Scientist: The target is Fe2+ transport system protein A from Pleurocapsales, or possibly one domain of it: MLTQGFTVQYSPLDFLATKTQGVIMAIRNKDERVVKKLLAMGVHKGMHITLEQRFPSFLIKVGRTRIAIDRDIARSIKVRVIGK

The starting design is a 94-residue minibinder: SKQEEERYRKVANLIEKIKQPIDNGDEKAALKAVDNVRKKYPNASKKLVKKLRKNVKKTVKIVKSGKGSEDDYFDAMDKVYDAAEEIFKDLEKQ

Predicted structure:
């Protein structure tokens, strides 16, 4: 049984339009080390996130921090768009 | 690259049209949005559009059932994103 409806717009970060602000709703990665590293860098559920650049690498802004990540990590970050 | 940026933009535009009907459990509207891909991109592979169609149907069923987990939804929806990207990657090779 789904306790939270699927109608909430969750999008993977790698396909978010650049400069679109969102809130991290989930991080889905099978490698717990990746999840722990993201947490250590301040990337976790509830944080505001912006995709600033997609190429040559995914540049994200989380809080006041800019982080370069690869596409697999960007896909792992599920985001709800703010203001839509 | 400029080509990769354009591809992601095209994928995002397509997903925008598909995701709302999926999330509403509206199979007819979701499949109509998929079927329109070849109207906008006549050279899109029929096989790859059929793959996208299959994954969209699967995702709508998860939403309509109300019994799948969020993980089931995200796993299925990731395949929708991958199928959409595959269509545009293929178009770039033509």
């Amino acid at each position: 049984m789904l306790t939270q409806g699927f109608t909430v717009q969750y999008s993977p970060l790698d396909f978010l339009a650049t400069k679109t602000q969102g809130v991290i709703m989930a991080i889905r990665n099978k490698d717990e080390r990746v999840v722990k590293k993201l947490l250590a860098m301040g990337v976790h559920k509830g944080m505001h996130i912006t995709l600033e650049q997609r190429f040559p690498s995914f540049l994200i802004k989380v809080g006041r921090t800019r982080i370069a990540i690869d596409r697999d990590i960007a896909r792992s970050i599920k985001v709800r768009v703010i203001g839509k | 690259s400029k080509q990769e940026e354009e591809r992601y933009r095209k994928v995002a535009n397509l997903i925008e049209k598909i995701k709302q009907p999926i999330d509403n459990g509206d199979e007819k509207a979701a499949l109509k949005a998929v079927d329109n891909v070849r109207k906008k991109y006549p050279n899109a592979s029929k096989k790859l559009v059929k793959k996208l169609r299959k994954n969209v149907k699967k995702t709508v069923k998860i939403v309509k059932s109300g019994k799948g987990s969020e993980d089931d939804y995200f796993d299925a929806m990731d395949k929708v994103y991958d199928a959409a990207e595959e269509i545009f990657k293929d178009l770039e090779k033509q």

Where do they meet?

Colleague: The binder's first and fourth helices make most of the contacts. The target offers nonpolar surface at F6, Y10, P12, F15 and F55, and positive charges at R28, R54, R71, R75 and K78. All structures and effects here are model predictions, untested by experiment.

Scientist: Binder Y81, in helix 4, rests against target P12 and F15. What does Y81->H do?

Colleague: It is predicted to weaken binding. Histidine keeps target F15 and hydrogen-bonds to R75, but loses P12. The smaller, more polar ring probably covers this patch less well.

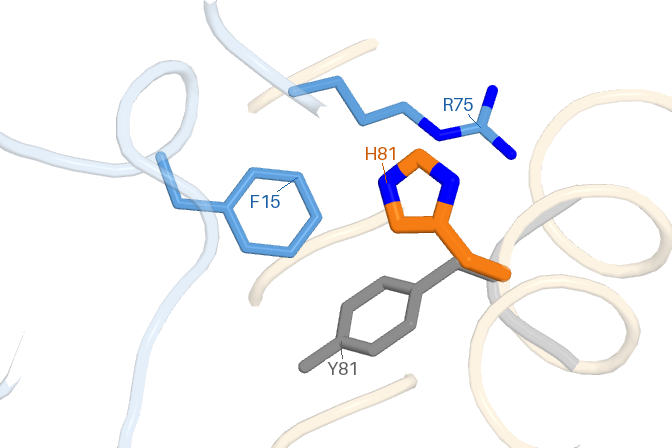
Y81->H near target F15 and R75, with the old binder laid onto the new pose; old side chains are gray, new ones orange and target residues blue. These views use one predicted model apiece and draw its polar contacts as dashes; the text follows the consensus of the predictions, so the two can differ.

Scientist: Binder Y8, in helix 1, touches target F15, R54, F55 and R71, hydrogen-bonding to the last. What about Y8->F?

Colleague: Predicted binding is essentially unchanged, so the starting design remains the working design. The ring still meets target F15, R54 and R71, suggesting that the hydroxyl is dispensable.

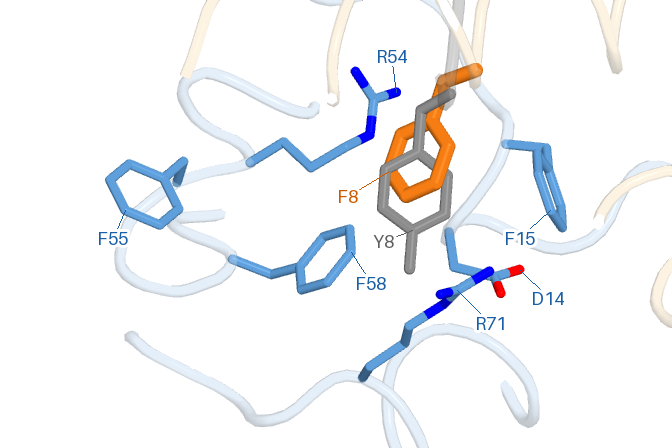
Y8->F among target F15, R54, F55 and R71.

Scientist: Binder E5, also in helix 1, forms a salt bridge with target R54 and touches F55. And E5->K?

Colleague: That variant is predicted to bind worse. Lysine keeps target F55 but loses the bridge, and binder Y8 loses target F55 and R71. Disturbing that neighbor may be part of the cost.

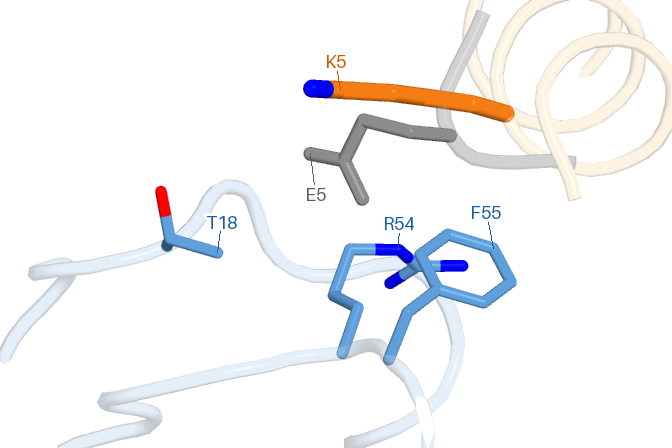
E5->K beside target R54 and F55.

Scientist: Further along helix 1, binder D23 only grazes target residues F6 through Q9. How does D23->Q fare?

Colleague: It is predicted to strengthen binding greatly, and becomes the working design. Glutamine lies against target V8 and hydrogen-bonds to Q9. A longer, neutral side chain probably reaches this stretch better and is easier to bury.

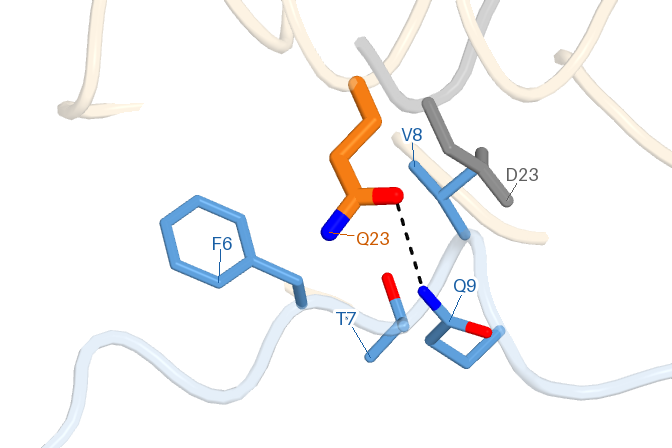
D23->Q alongside target F6, T7, V8 and Q9.

Scientist: Binder D82, in helix 4, pairs with target R75. What happens with D82->E?

Colleague: The swap is predicted to weaken binding. Glutamate finds no lasting partner, the binder shifts, and its E85 takes up target R75. Length seems to matter here, even with the charge preserved.

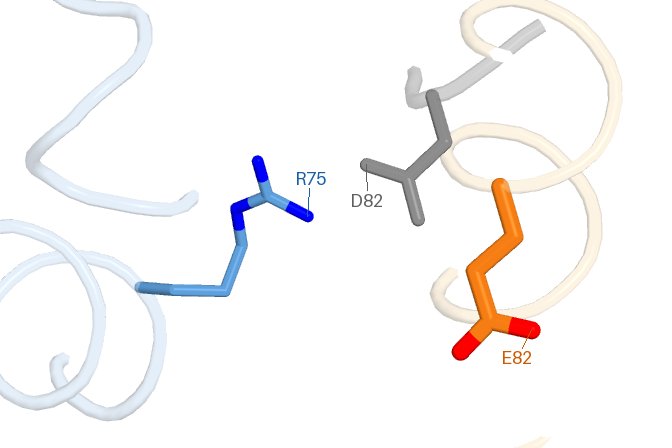
D82->E near target R75.

Scientist: In the working design, binder E5 still bridges to target R54. What about E5->V?

Colleague: This variant is predicted to bind worse. Valine touches target F55 instead, and binder Q23 loses its hydrogen bond to target Q9. The small nonpolar contact apparently does not compensate.

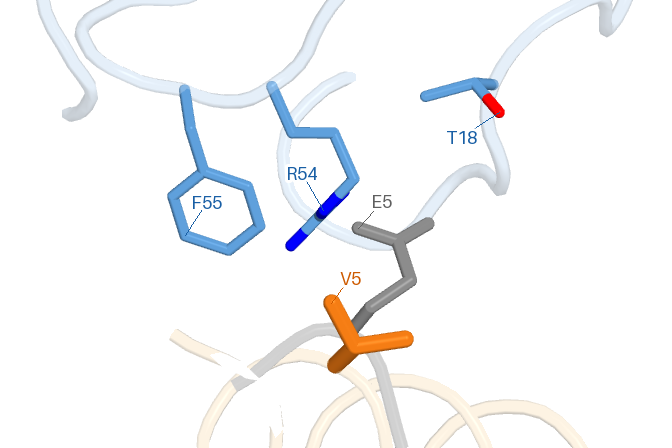
E5->V beside target R54 and F55.

Scientist: Suppose E5->G, at that same bridge, comes with K19->T. Binder K19, in helix 1, touches target V8 and hydrogen-bonds to S11 and the Y10 backbone.

Colleague: Together they leave predicted binding about level, and neither is kept. Both new residues lack stable target contacts, but the binder repositions and its F74 gains target M25. That may offset the losses; the bridge is evidently not indispensable.

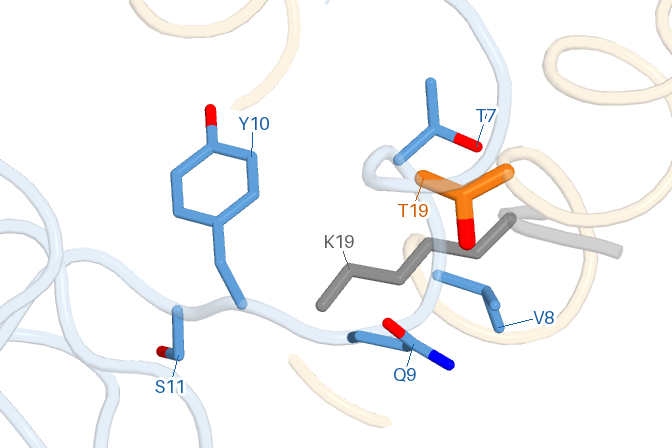
K19->T alongside target V8, Y10 and S11.

Scientist: And replacing binder E5, the partner of target R54, with a ring, E5->Y?

Colleague: That is predicted to weaken binding sharply. Tyrosine meets target F55, but the bridge goes and binder Y8 loses target R71. Its bulk may unsettle the neighboring contacts.

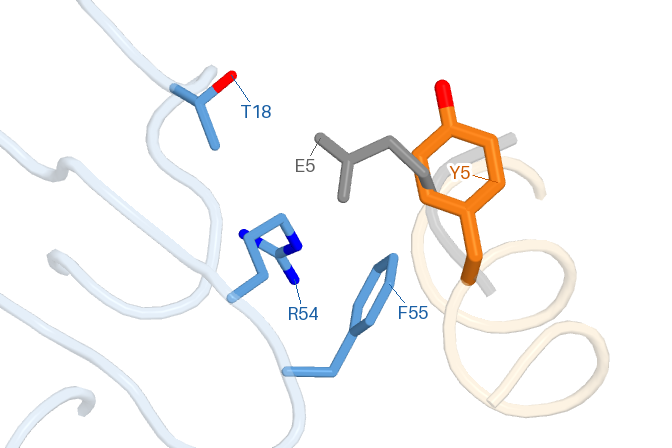
E5->Y beside target R54 and F55.

Scientist: Binder Y8 currently sits against target F15, R54 and R71. What does Y8->E do?

Colleague: The variant is predicted to bind far worse. Glutamate bridges to both target arginines, yet gives up F15 and approaches the negative D14, while the binder shifts. Charge pairing seems a poor substitute for nonpolar packing here.

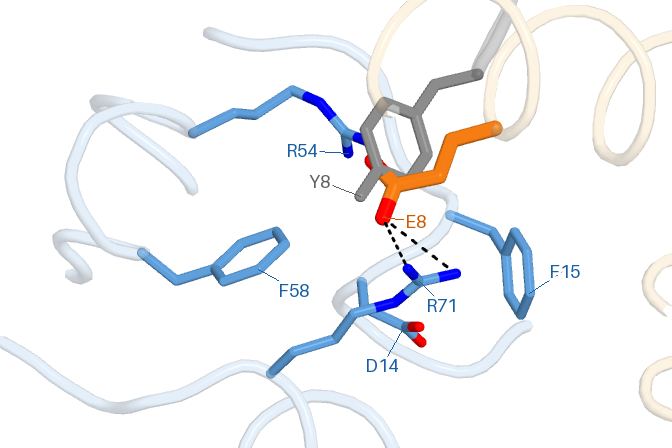
Y8->E among target D14, F15, R54 and R71.

Scientist: What about Y8->F, at those same contacts, with N24->Q? Binder N24, in helix 1, has no consistent target contact.

Colleague: The pair is predicted to strengthen binding, and both swaps enter the working design. Binder F8 touches target D14, F15, R54, F55 and R71, while Q24 stays uninvolved. The broader packing may help, but Y8->F alone was neutral in the starting design, so neither swap can take the credit.

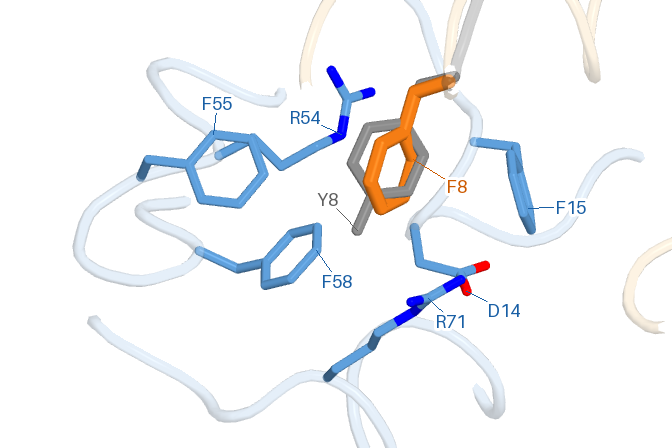
Y8->F among target D14, F15, R54, F55 and R71.

Scientist: Binder E70, in helix 4, hydrogen-bonds to target T7. How does E70->L fare?

Colleague: It is predicted to bind better and is carried forward. Leucine nestles against target L2, Y10 and M25, a nonpolar cluster that probably suits it better than a charge. The gain comes although binder E5 loses its bridge to target R54.

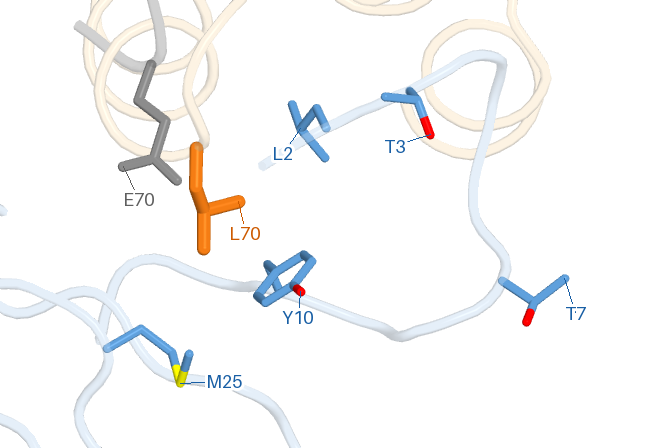
E70->L near target L2, T7, Y10 and M25.

Scientist: Binder F8 now contacts target F15, R54 and F55. What about F8->I?

Colleague: Predicted binding hardly moves, so phenylalanine stays. Isoleucine keeps target F15 and R54 and trades F55 for R71. Nonpolar bulk appears sufficient without a ring.

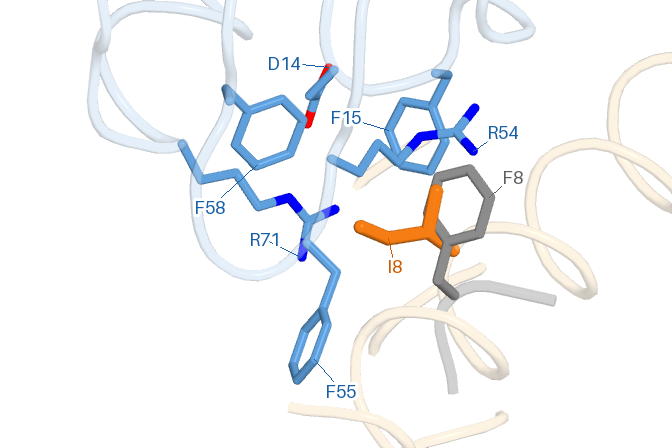
F8->I among target F15, R54, F55 and R71.

Scientist: In helix 4, binder Y81 covers target P12, F15 and R75, while binder E85 bridges to target R71 and R75. What do Y81->R and E85->Q do together?

Colleague: They are predicted to weaken binding. Arginine pairs with target D14 and keeps F15, but loses P12 and sits near the like-charged R75. Glutamine loses both bridges. Either swap could be responsible.

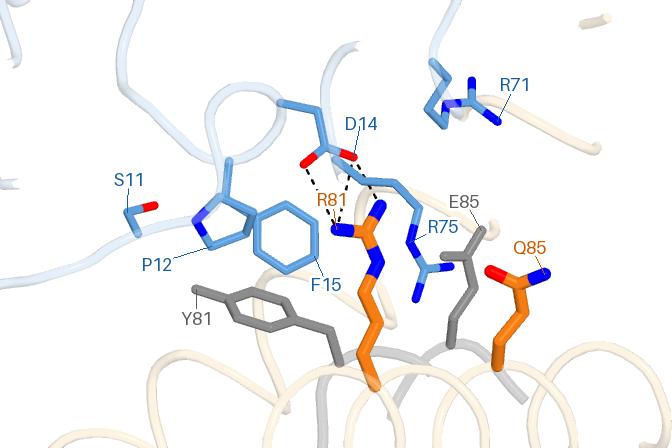
Y81->R and E85->Q near target P12, D14, F15, R71 and R75.

Scientist: Binder K19 hydrogen-bonds to the backbone of target Y10. And K19->E?

Colleague: Predicted binding stays much the same, and the swap is not adopted. Glutamate merely brushes target Y10, S11 and P12, so that hydrogen bond probably contributes little.

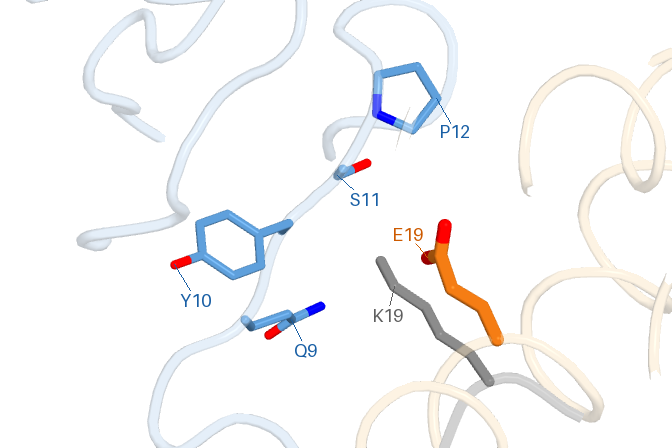
K19->E alongside target Y10, S11 and P12.

Scientist: Binder K67, in a loop, makes glancing contact with target L2. What about K67->R?

Colleague: There is no real predicted change, and lysine stays. Arginine only skims target M1 and L2, presumably too peripheral to matter.

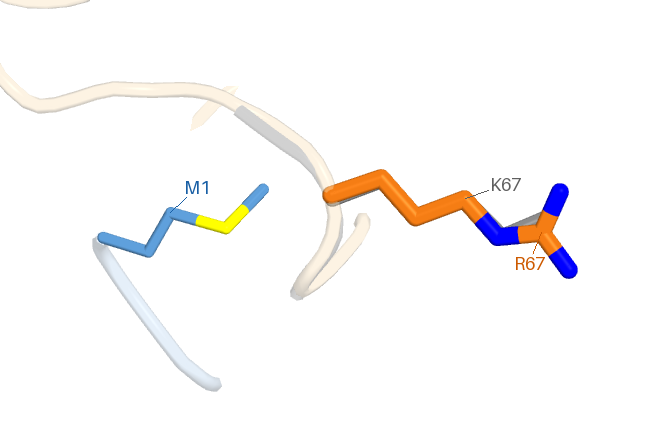
K67->R near target M1.

Scientist: Binder F8 touches target F15, R54 and F55, and binder Y81 touches target P12, F15 and R75. What happens with F8->H plus Y81->L?

Colleague: The variant is predicted to bind much worse. Histidine contacts only target R71, leucine keeps F15 and R75 but loses P12, and the binder moves. Reduced packing around target F15 is a plausible cause, though the two effects cannot be separated.

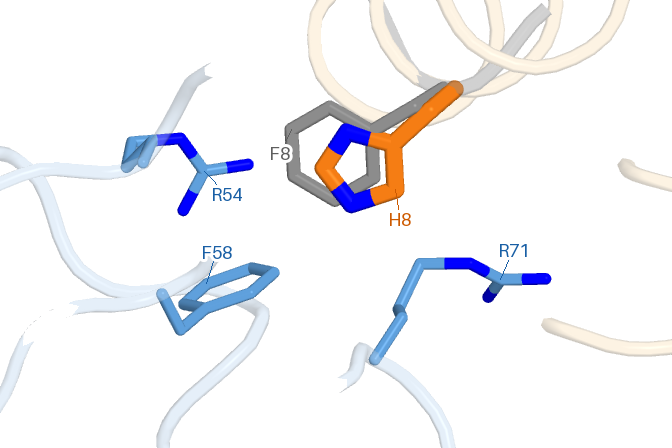
F8->H near target R54 and R71, with the old binder laid onto the new pose.

Scientist: And F8->E alone, where the ring meets target F15, R54 and F55?

Colleague: It is predicted to weaken binding. Glutamate bridges to target R54 and R71 but abandons F15 and F55. As with Y8->E, lost nonpolar contact probably outweighs the new charge pairs.

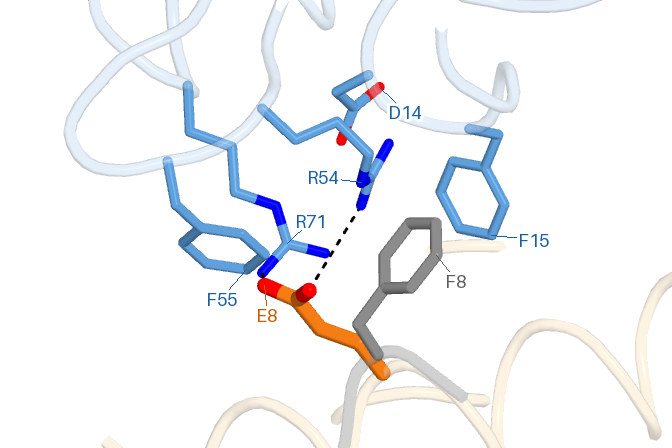
F8->E among target F15, R54, F55 and R71.

Scientist: Which design comes out best overall?

Colleague: The one carrying Y8->F, D23->Q, N24->Q and E70->L. It is predicted to bind far better than the start, with a confidently modelled interface: SKQEEERFRKVANLIEKIKQPIQQGDEKAALKAVDNVRKKYPNASKKLVKKLRKNVKKTVKIVKSGKGSLDDYFDAMDKVYDAAEEIFKDLEKQ

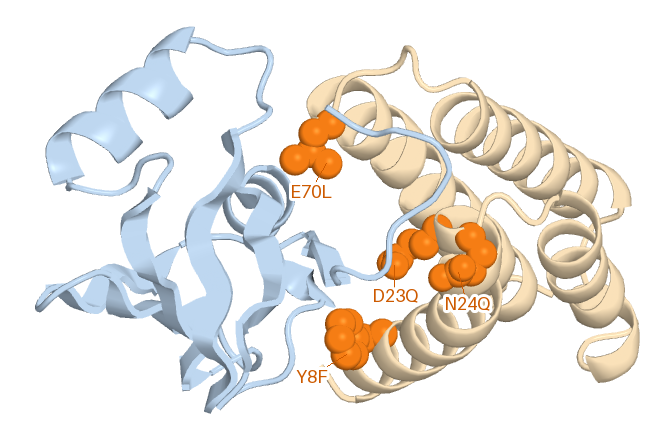
The final complex, with the target pale blue, the binder pale orange and side chains that differ from the start as orange spheres.

Scientist: So what does this target want from a binder?

Colleague: The predictions favor covering two nonpolar patches. Around target F15, they favor phenylalanine, tyrosine or isoleucine at binder position 8, and tyrosine at 81, which also reaches target P12. Around target L2, Y10 and M25, they favor leucine at binder position 70, beside Y73 and F74, which were never varied. Glutamine at binder position 23 suits the target stretch from F6 to Q9.

Binder acids at 71, 75, 78, 82 and 85 meet target R28, K78, R75 and R71, though only 82 was changed alone, and there aspartate is favored over glutamate. Binder positions 19 and 67 look tolerant. The predictions argue against lysine, valine or tyrosine at binder position 5, histidine at 81, and glutamate at 8, where new salt bridges come at the expense of packing against target F15.